Researcher: The target is a Pseudomonadota response regulator containing a CheY-like receiver domain and an AraC-type DNA-binding domain.

Target sequence, possibly a single domain: MASPLLLIVDDSKMARMMIAHIVRDLRPDWRLAEAANGAEALTMLEQEPPSLVSMDINMPGMSGLEVAGRIRLHYPEIRIVLCTANIQDAVRKTAEKAGVKFVAKPITPASVARMVALFEE

Starting antibody Fv, numbered sequentially along each chain: VH: QVQLVQSGAEVKKPGSSVKVSCKASGGSFSRSLVSWVRQAPGQGLEYLGYIIPLTGTARYNQKFKGRVTITADKSTSTAYMELSSLRSEDTAVYYCARHGTFVLGGDNEQYWGQGTMVTVSS VL: DVVMTQSPLSLPVTLGQPASISCRSSQSLLDDFGIQFLYWFQQRPGQSPRRLIYKVSDRDSGVPDRFSGSGSGTDFTLKISRVEAEDVGVYYCMQVEPGSTTFGQGTKLEIK

The two are predicted to dock like this:
């Protein structure tokens, strides 16, 4: 069917570029879009809702947790993987909910491979 | 400036259907979430459902068990709510609203239509 | 569906005095990400409803700072620090979660 669209949300351009690069290598059929912050990400959903979202938790302004909550409220079918420098802290902030998916920063081929596997479960 | 203008009052017989329109102007219709809420005379607010016009996704309050259908026409910036198998207890003012639940860039922006009185009497 | 229960249903208040309206949900409103989509609406006599508070405590644009929202989990409160004549009307809490959006019964605020 149609190729998945992955939206990469991170305030670091380097992080977005690294995720995009590795995802293109792993899943060349996936379409990619980028957003630098939560407001931009929500605006881009208005244009074309992605099926997959990579979401950095720690961003200036709206946190990735709030953005993820807003996305799930209206688009429960979108799969979200959160990116965090501290997995234990992120698990605590989400009250240890088992359905919330995380990968660790820094961005590496291994962490992006894990992200892709989580999107495909 | 978003404005929501609803169709006029209707008087209906039990068992018939009513279709209320809600025309949006002054904003992006397809990028909004449009809800429908009703209020029987002297009573509180009751949620009917919503539509996201961009995707056509609609969701309904289970209380109505398939009697309600919400649609949107992006080319005319109009949402519709149709309620079938009308009963006297469906007599109410029906509102459309755009909820600023940060649906796509405007959480502090919420607009309501003026309301449409639907009277169901035999 | 999540049931929203407001208290009191009728609230006579003296001008200039504080008012407090309670809203209790039948289940926690904390989502998987620690976010709560709880809203407060005001409906003045003869008017369409108007949102005052979104996301528990955030005031809508143009809402006076005498209105404040608070709470977490199942217990939420709308406070008016000094009631003014224009505050007469019915106040509703509303919760939003995927597949379910429900209002409380409403609290009628009147000046005594």
């Amino acid at each position: 069917m149609a190729s998945p669209l992955l939206l990469i949300v991170d305030d670091s351009k380097m992080a977005r570029m690294m995720i995009a690069h590795i995802v293109r290598d792993l899943r060349p059929d996936w379409r990619l879009a980028e957003a630098a912050n939560g407001a931009e990400a929500l605006t881009m959903l208005e244009q074309e809702p992605p099926s997959l979202v990579s979401m950095d938790i720690n961003m200036p302004g709206m946190s990735g947790l709030e953005v993820a909550g807003r996305i799930r409220l209206h688009y429960p079918e979108i799969r979200i993987v959160l990116c965090t420098a501290n997995i234990q802290d992120a698990v605590r902030k989400t009250a240890e909910k088992a359905g919330v998916k995380f990968v660790a920063k820094p961005i590496t081929p291994a962490s992006v491979a894990r992200m892709v596997a989580l999107f495909e479960e | 400036q978003v404005q929501l203008v609803q169709s006029g009052a209707e008087v209906k017989k039990p068992g018939s259907s009513v279709k209320v329109s809600c025309k949006a102007s002054g904003g992006s219709f397809s990028r909004s979430l449009v809800s429908w809420v009703r209020q029987a005379p002297g009573q509180g607010l009751e949620y009917l459902g919503y539509i996201i016009p961009l995707t056509g996704t609609a969701r309904y309050n289970q209380k109505f068990k398939g009697r309600v259908t919400i649609t949107a026409d992006k080319s005319t910036s109009t949402a519709y709510m149709e309620l079938s198998s009308l009963r006297s207890e469906d007599t109410a003012v029906y509102y459309c609203a755009r909820h600023g639940t940060f649906v796509l860039g405007g959480d502090n922006e919420q607009y309501w239509g003026q309301g449409t009185m639907v009277t169901v009497s035999s | 569906d999540v049931v929203m229960t407001q208290s009191p249903l009728s609230l006579p208040v003296t001008l200039g005095q504080p008012a407090s309206i309670s809203c209790r949900s039948s289940q926690s409103l904390l989502d998987d990400f620690g976010i709560q989509f709880l809203y407060w609406f005001q409906q003045r006599p003869g008017q369409s409803p108007r949102r005052l508070i979104y996301k528990v405590s955030d005031r809508d644009s143009g809402v006076p700072d005498r209105f404040s929202g608070s709470g977490s989990g199942t217990d939420f409160t709308l406070k008016i620090s000094r009631v003014e004549a224009e505050d007469v009307g019915v106040y509703y809490c509303m919760q939003v979660e995927p597949g379910s959006t429900t209002f409380g019964q409403g609290t009628k605020l009147e000046i005594k």

Modeller: All structures and binding outcomes here are computed predictions, with no experiment behind them.

Researcher: Is VL D32L an improvement over the starting design?

Modeller: No, it's predicted to be a step backward. In CDR-L1, VL Asp32 forms a salt bridge with target Arg72 and rests against target Val100. The leucine variant has no reliable pose, perhaps because it removes a negative charge beside that arginine.

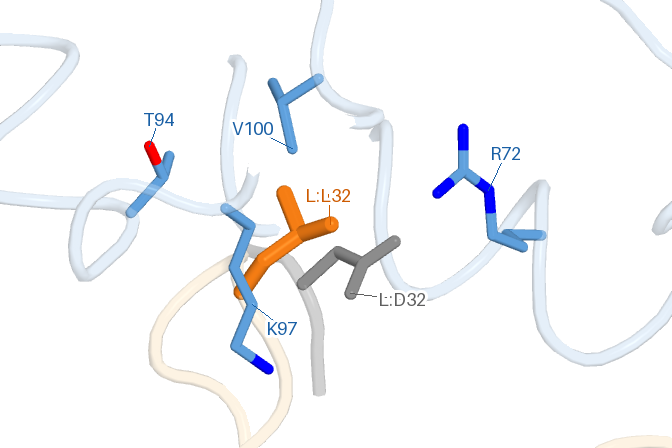
VL D32L near target Arg72 and Val100, with the old side chain gray, the new one orange and target residues blue. Dashes in these pictures mark polar contacts in a single prediction; some don't hold up in repeat predictions, and the text doesn't count them.

Researcher: What's the verdict on VH L104I?

Modeller: Unfavourable, with weaker predicted binding. VH Leu104 in CDR-H3 lies against target Glu46, while the variant cannot be placed with confidence. Isoleucine is similarly hydrophobic but branches closer to the backbone, so shape may be the problem.

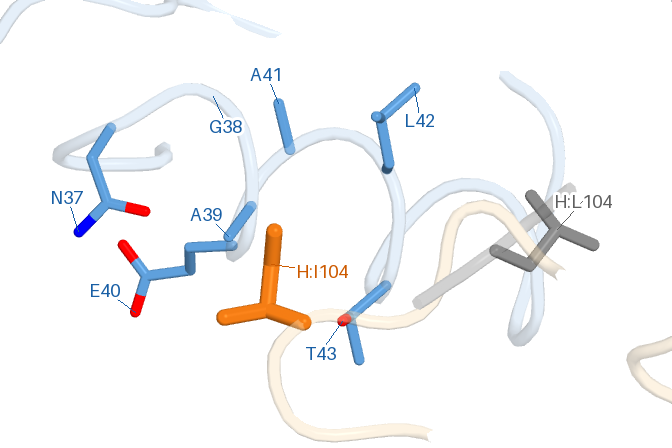
VH L104I with target Ala39, Leu42 and Thr43.

Researcher: Does VH G100R lose or gain affinity?

Modeller: It loses predicted affinity. VH Gly100 in CDR-H3 has no steady target contact, and the arginine variant's pose is uncertain, so contacts don't explain the loss.

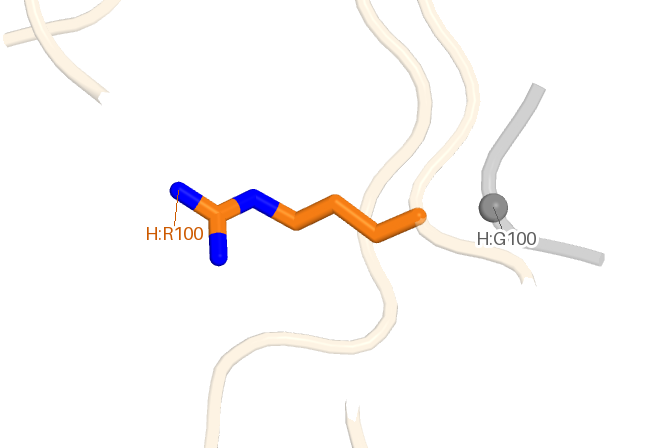
VH G100R, with no target residue close enough to draw.

Researcher: Is VH L104I together with VL L38F an improvement?

Modeller: No, the pair is modelled as a step backward, and the starting design remains the current lead. VL Leu38 in CDR-L1 has no consistent target contact, whereas VH Leu104 meets target Glu46. No dependable pose emerges, so the added aromatic ring apparently fails to rescue the isoleucine.

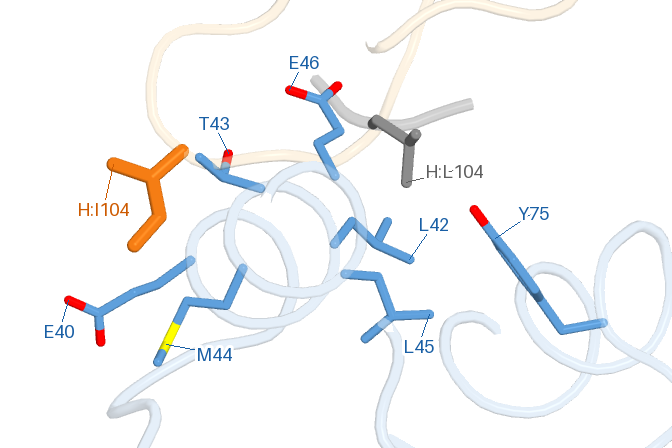
VH L104I with target Leu42, Glu46 and Tyr75.

Researcher: What's the verdict on VH T101L with VL E97R?

Modeller: Favourable: predicted binding improves, and both replacements enter the current lead. In CDR-H3, VH Thr101 makes a backbone hydrogen bond to target Arg70 and a hydrogen bond to target His74. Leucine instead packs against target Glu46 and Tyr75, whose ring plausibly suits a nonpolar neighbour. VL position 97 in CDR-L3 only grazes target Leu73 before and after, but its charge reverses, so neither replacement can take sole credit.

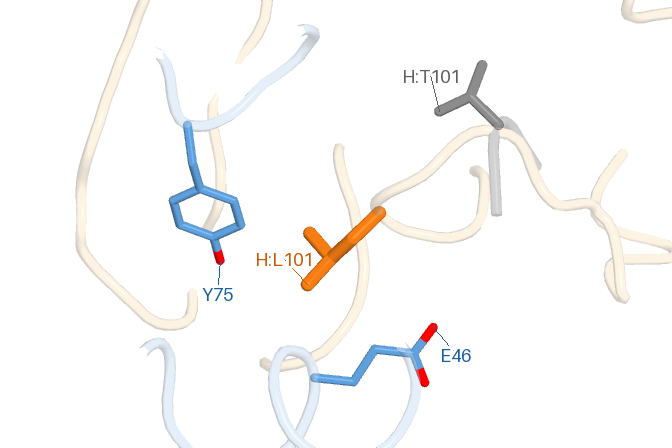
VH T101L with target Glu46 and Tyr75.

Researcher: Does VH F102Y with VH L104D lose or gain affinity against the current lead?

Modeller: It loses a great deal of predicted affinity. In CDR-H3, VH Phe102 nestles among target Leu42, Leu45, Glu46, Arg70 and Tyr75, and VH Leu104 now touches target Leu42. The variant lacks a convincing pose. Burying a hydroxyl or a carboxylate on this partly hydrophobic surface could be costly, and either may be responsible.

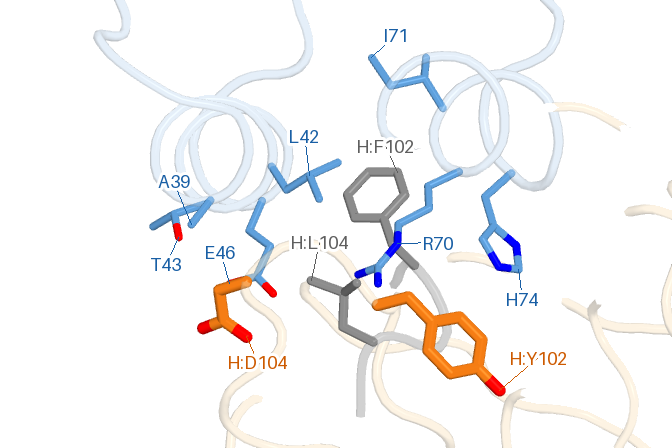
VH F102Y and VH L104D with target Leu42, Glu46, Arg70 and His74.

Researcher: Is VH G100R an improvement when made on the current lead?

Modeller: Yes, a large predicted improvement, and it is carried forward. Where glycine has no steady contact, VH Arg100 packs against target Glu46 and forms a salt bridge with it. VH Thr55 also gains contact with target Tyr75, and VH Val103 a backbone hydrogen bond to target Arg70. Since the same replacement hurts the starting design, VH T101L, VL E97R or both probably help position the loop so that arginine can reach the acid.

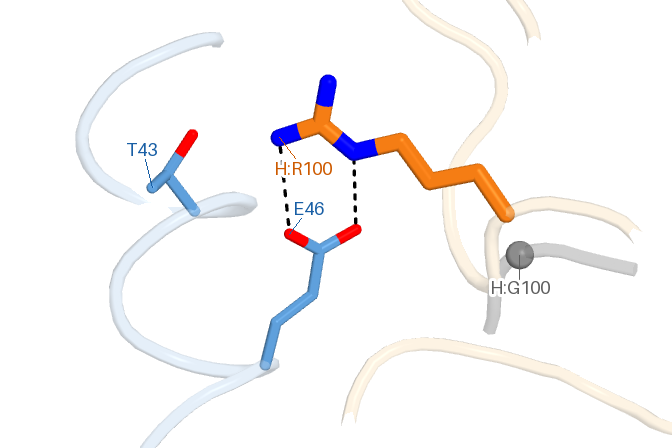
VH G100R with target Thr43 and Glu46.

Researcher: What's the verdict on VH L104I in this background?

Modeller: Strongly unfavourable, with much weaker predicted binding. VH Leu104 now sits against target Ala39 and Leu42, and isoleucine again leaves the pose unresolved. Losses in both backgrounds suggest that branching near the backbone fits poorly here.

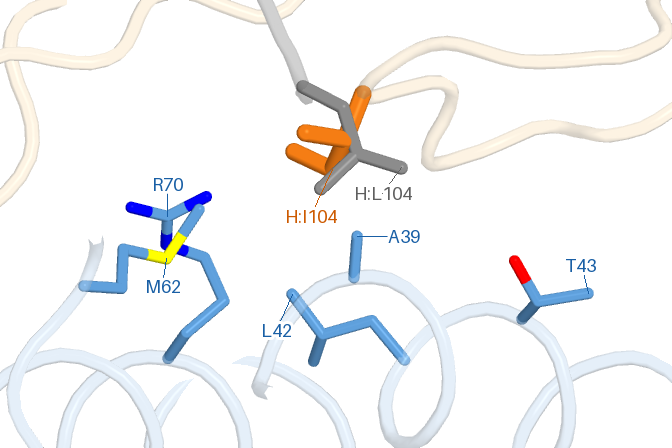
VH L104I with target Ala39, Leu42 and Met62.

Researcher: Does VH F102Y with VL F33L lose or gain affinity?

Modeller: It is predicted to lose affinity heavily. VH Phe102 occupies the patch around target Leu42, Leu45 and Tyr75, while VL Phe33 in CDR-L1 covers target Leu65, Ala68, Gly69, Arg72, Leu82 and Val100. The variant has no trustworthy placement. The small target alanine and glycine may leave room for a flat ring that leucine cannot match, though the tyrosine hydroxyl could also be at fault.

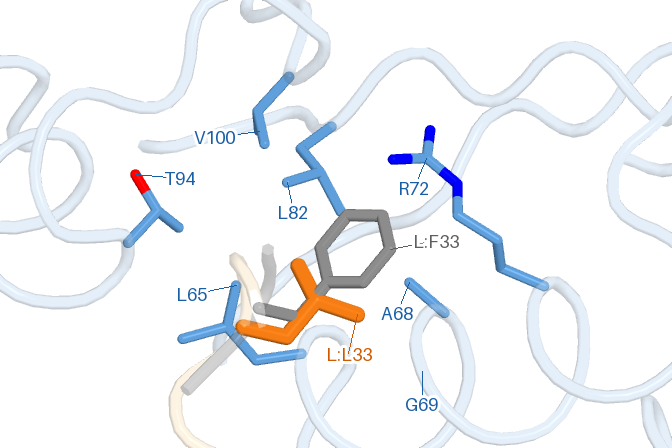
VL F33L with target Leu65, Ala68, Gly69, Arg72 and Val100.

Researcher: Is VH V103E with VL I35N an improvement?

Modeller: Yes, a predicted improvement, and this becomes the current lead. VH Glu103 in CDR-H3 keeps valine's backbone hydrogen bond to target Arg70, and its charge may suit that arginine, although no salt bridge appears. In CDR-L1, VL Ile35 leans on target Leu65 and Glu66; asparagine keeps only the latter contact and adds a hydrogen bond to that residue's backbone. Elsewhere, VH Phe102 gains target His74, and VL Asp32 trades target Lys97 for Thr94. The two replacements' contributions can't be separated.

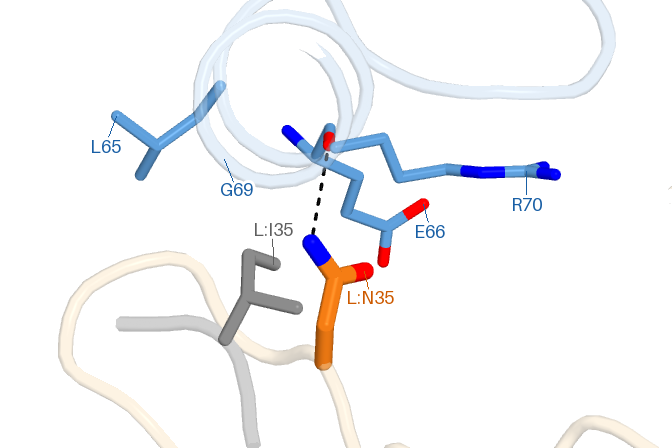
VL I35N with target Leu65, Glu66, Gly69 and Arg70.

Researcher: What's the verdict on VH E103I?

Modeller: Unfavourable, with far weaker predicted binding. VH Glu103 has its backbone hydrogen bond to target Arg70, but the isoleucine variant settles into no clear pose. A backbone bond alone doesn't explain a side-chain preference. Lost charge or added hydrophobic bulk may matter, given that the smaller valine supports the same bond.

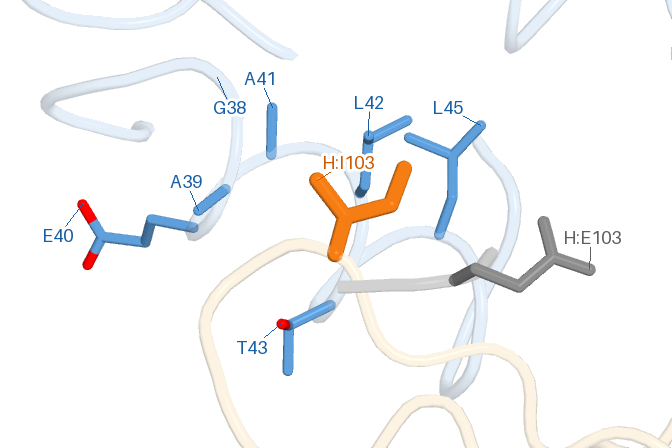
VH E103I with target Ala39, Leu42 and Leu45.

Researcher: Does VL V96T with VL P98V lose or gain affinity?

Modeller: Neither gain nor loss is predicted, so the current lead stays. Both original CDR-L3 residues rest on target Leu73. VL Thr96 only brushes it, while VL Val98 maintains the packing, suggesting a tolerant part of the interface.

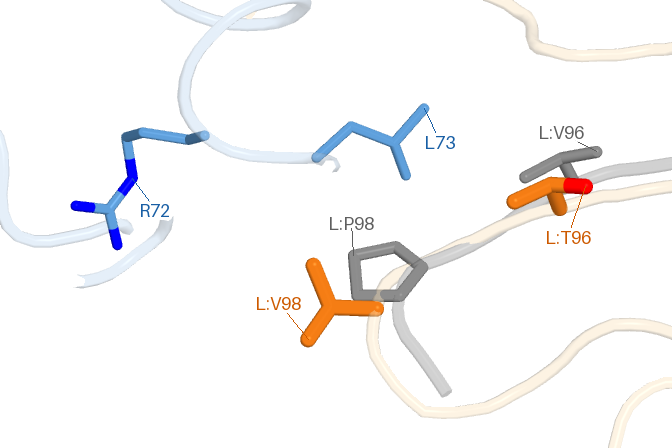
VL V96T and VL P98V with target Arg72 and Leu73.

Researcher: Is VL L30V an improvement?

Modeller: No, it's on par in the predictions and isn't kept. Neither side chain at this CDR-L1 position steadily contacts the target, which probably explains the tie. VL Asp32 loses its contact with target Thr94 at no evident cost.

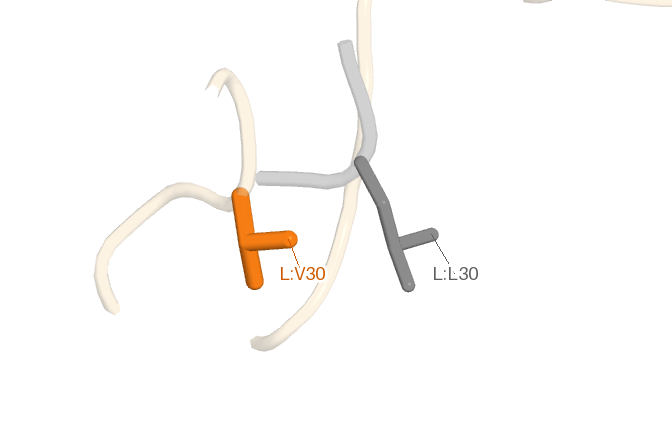
VL L30V, with no target residue near enough to show.

Researcher: What's the verdict on VL N35G with VL V96E?

Modeller: Neutral. Predicted binding is about the same, and the current lead stands. VL Gly35 gives up asparagine's contacts with target Glu66, while VL Glu96 still packs against target Leu73. Other contacts shift: VL Asp32 regains its salt bridge with target Arg72, and VH Leu33 meets target His74 as VH Phe102 leaves it. Such gains may offset the losses.

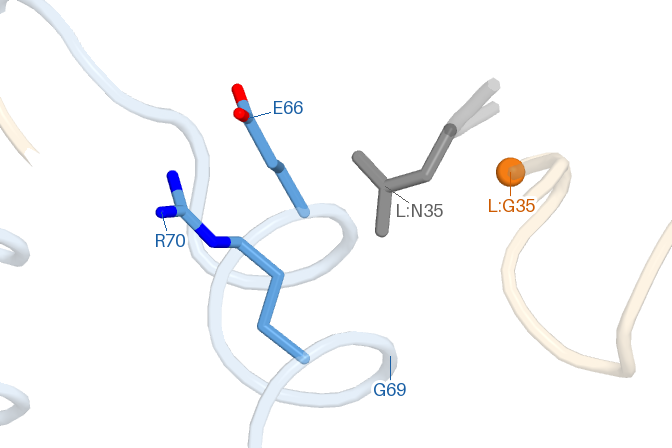
VL N35G with target Glu66, Gly69 and Arg70.

Researcher: Does VH L101N with VL F33I lose or gain affinity?

Modeller: Its predicted affinity falls sharply. VH Leu101 contacts target Glu46, His74 and Tyr75, and VL Phe33 covers the patch around target Ala68, Gly69 and Val100. The variant cannot be reliably positioned. Making one side chain polar and removing the other's ring may weaken both patches, though their shares are unknown.

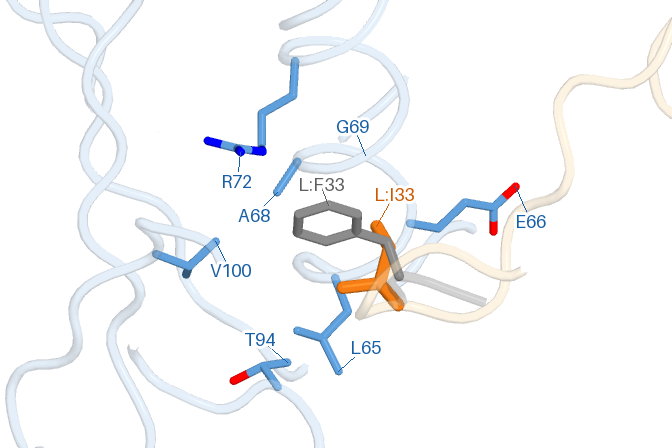
VL F33I with target Leu65, Ala68, Gly69, Arg72 and Val100.

Researcher: Which design is best overall?

Modeller: The one carrying VH G100R, T101L and V103E with VL I35N and E97R. It has a confidently modelled interface and far better predicted binding than the start.

Its sequence is: VH: QVQLVQSGAEVKKPGSSVKVSCKASGGSFSRSLVSWVRQAPGQGLEYLGYIIPLTGTARYNQKFKGRVTITADKSTSTAYMELSSLRSEDTAVYYCARHRLFELGGDNEQYWGQGTMVTVSS VL: DVVMTQSPLSLPVTLGQPASISCRSSQSLLDDFGNQFLYWFQQRPGQSPRRLIYKVSDRDSGVPDRFSGSGSGTDFTLKISRVEAEDVGVYYCMQVRPGSTTFGQGTKLEIK

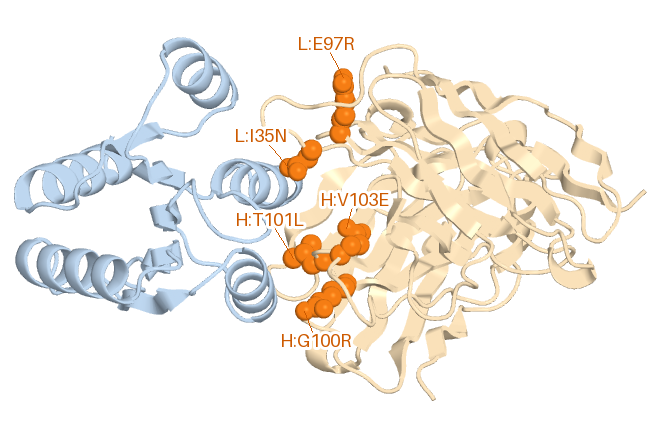
The final complex, with the target pale blue, the binder pale orange and side chains that differ from the start as orange spheres.

Researcher: What does this target want from a binder?

Modeller: The predictions favour a CDR-H3 that combines hydrophobic packing with complementary charge. VH Leu101 and Phe102 cover the surface around target Glu46, His74 and Tyr75, and VH Leu104 meets target Ala39. VH Arg100 pairs with target Glu46, but helps only in the background containing VH Leu101 and VL Arg97. At VH position 103, beside target Arg70, glutamate is strongly preferred to isoleucine.

They also favour keeping aromatic VL Phe33 over target Ala68 and Gly69, with polar VL Asp32 alongside. VL positions 30, 35, 96 and 98 appear more forgiving. Avoid isoleucine at VH 103 or 104 and leucine at VL 32. Be wary of replacing either phenylalanine, or of introducing VH Asn101 or Asp104, although the evidence against these comes only from paired replacements.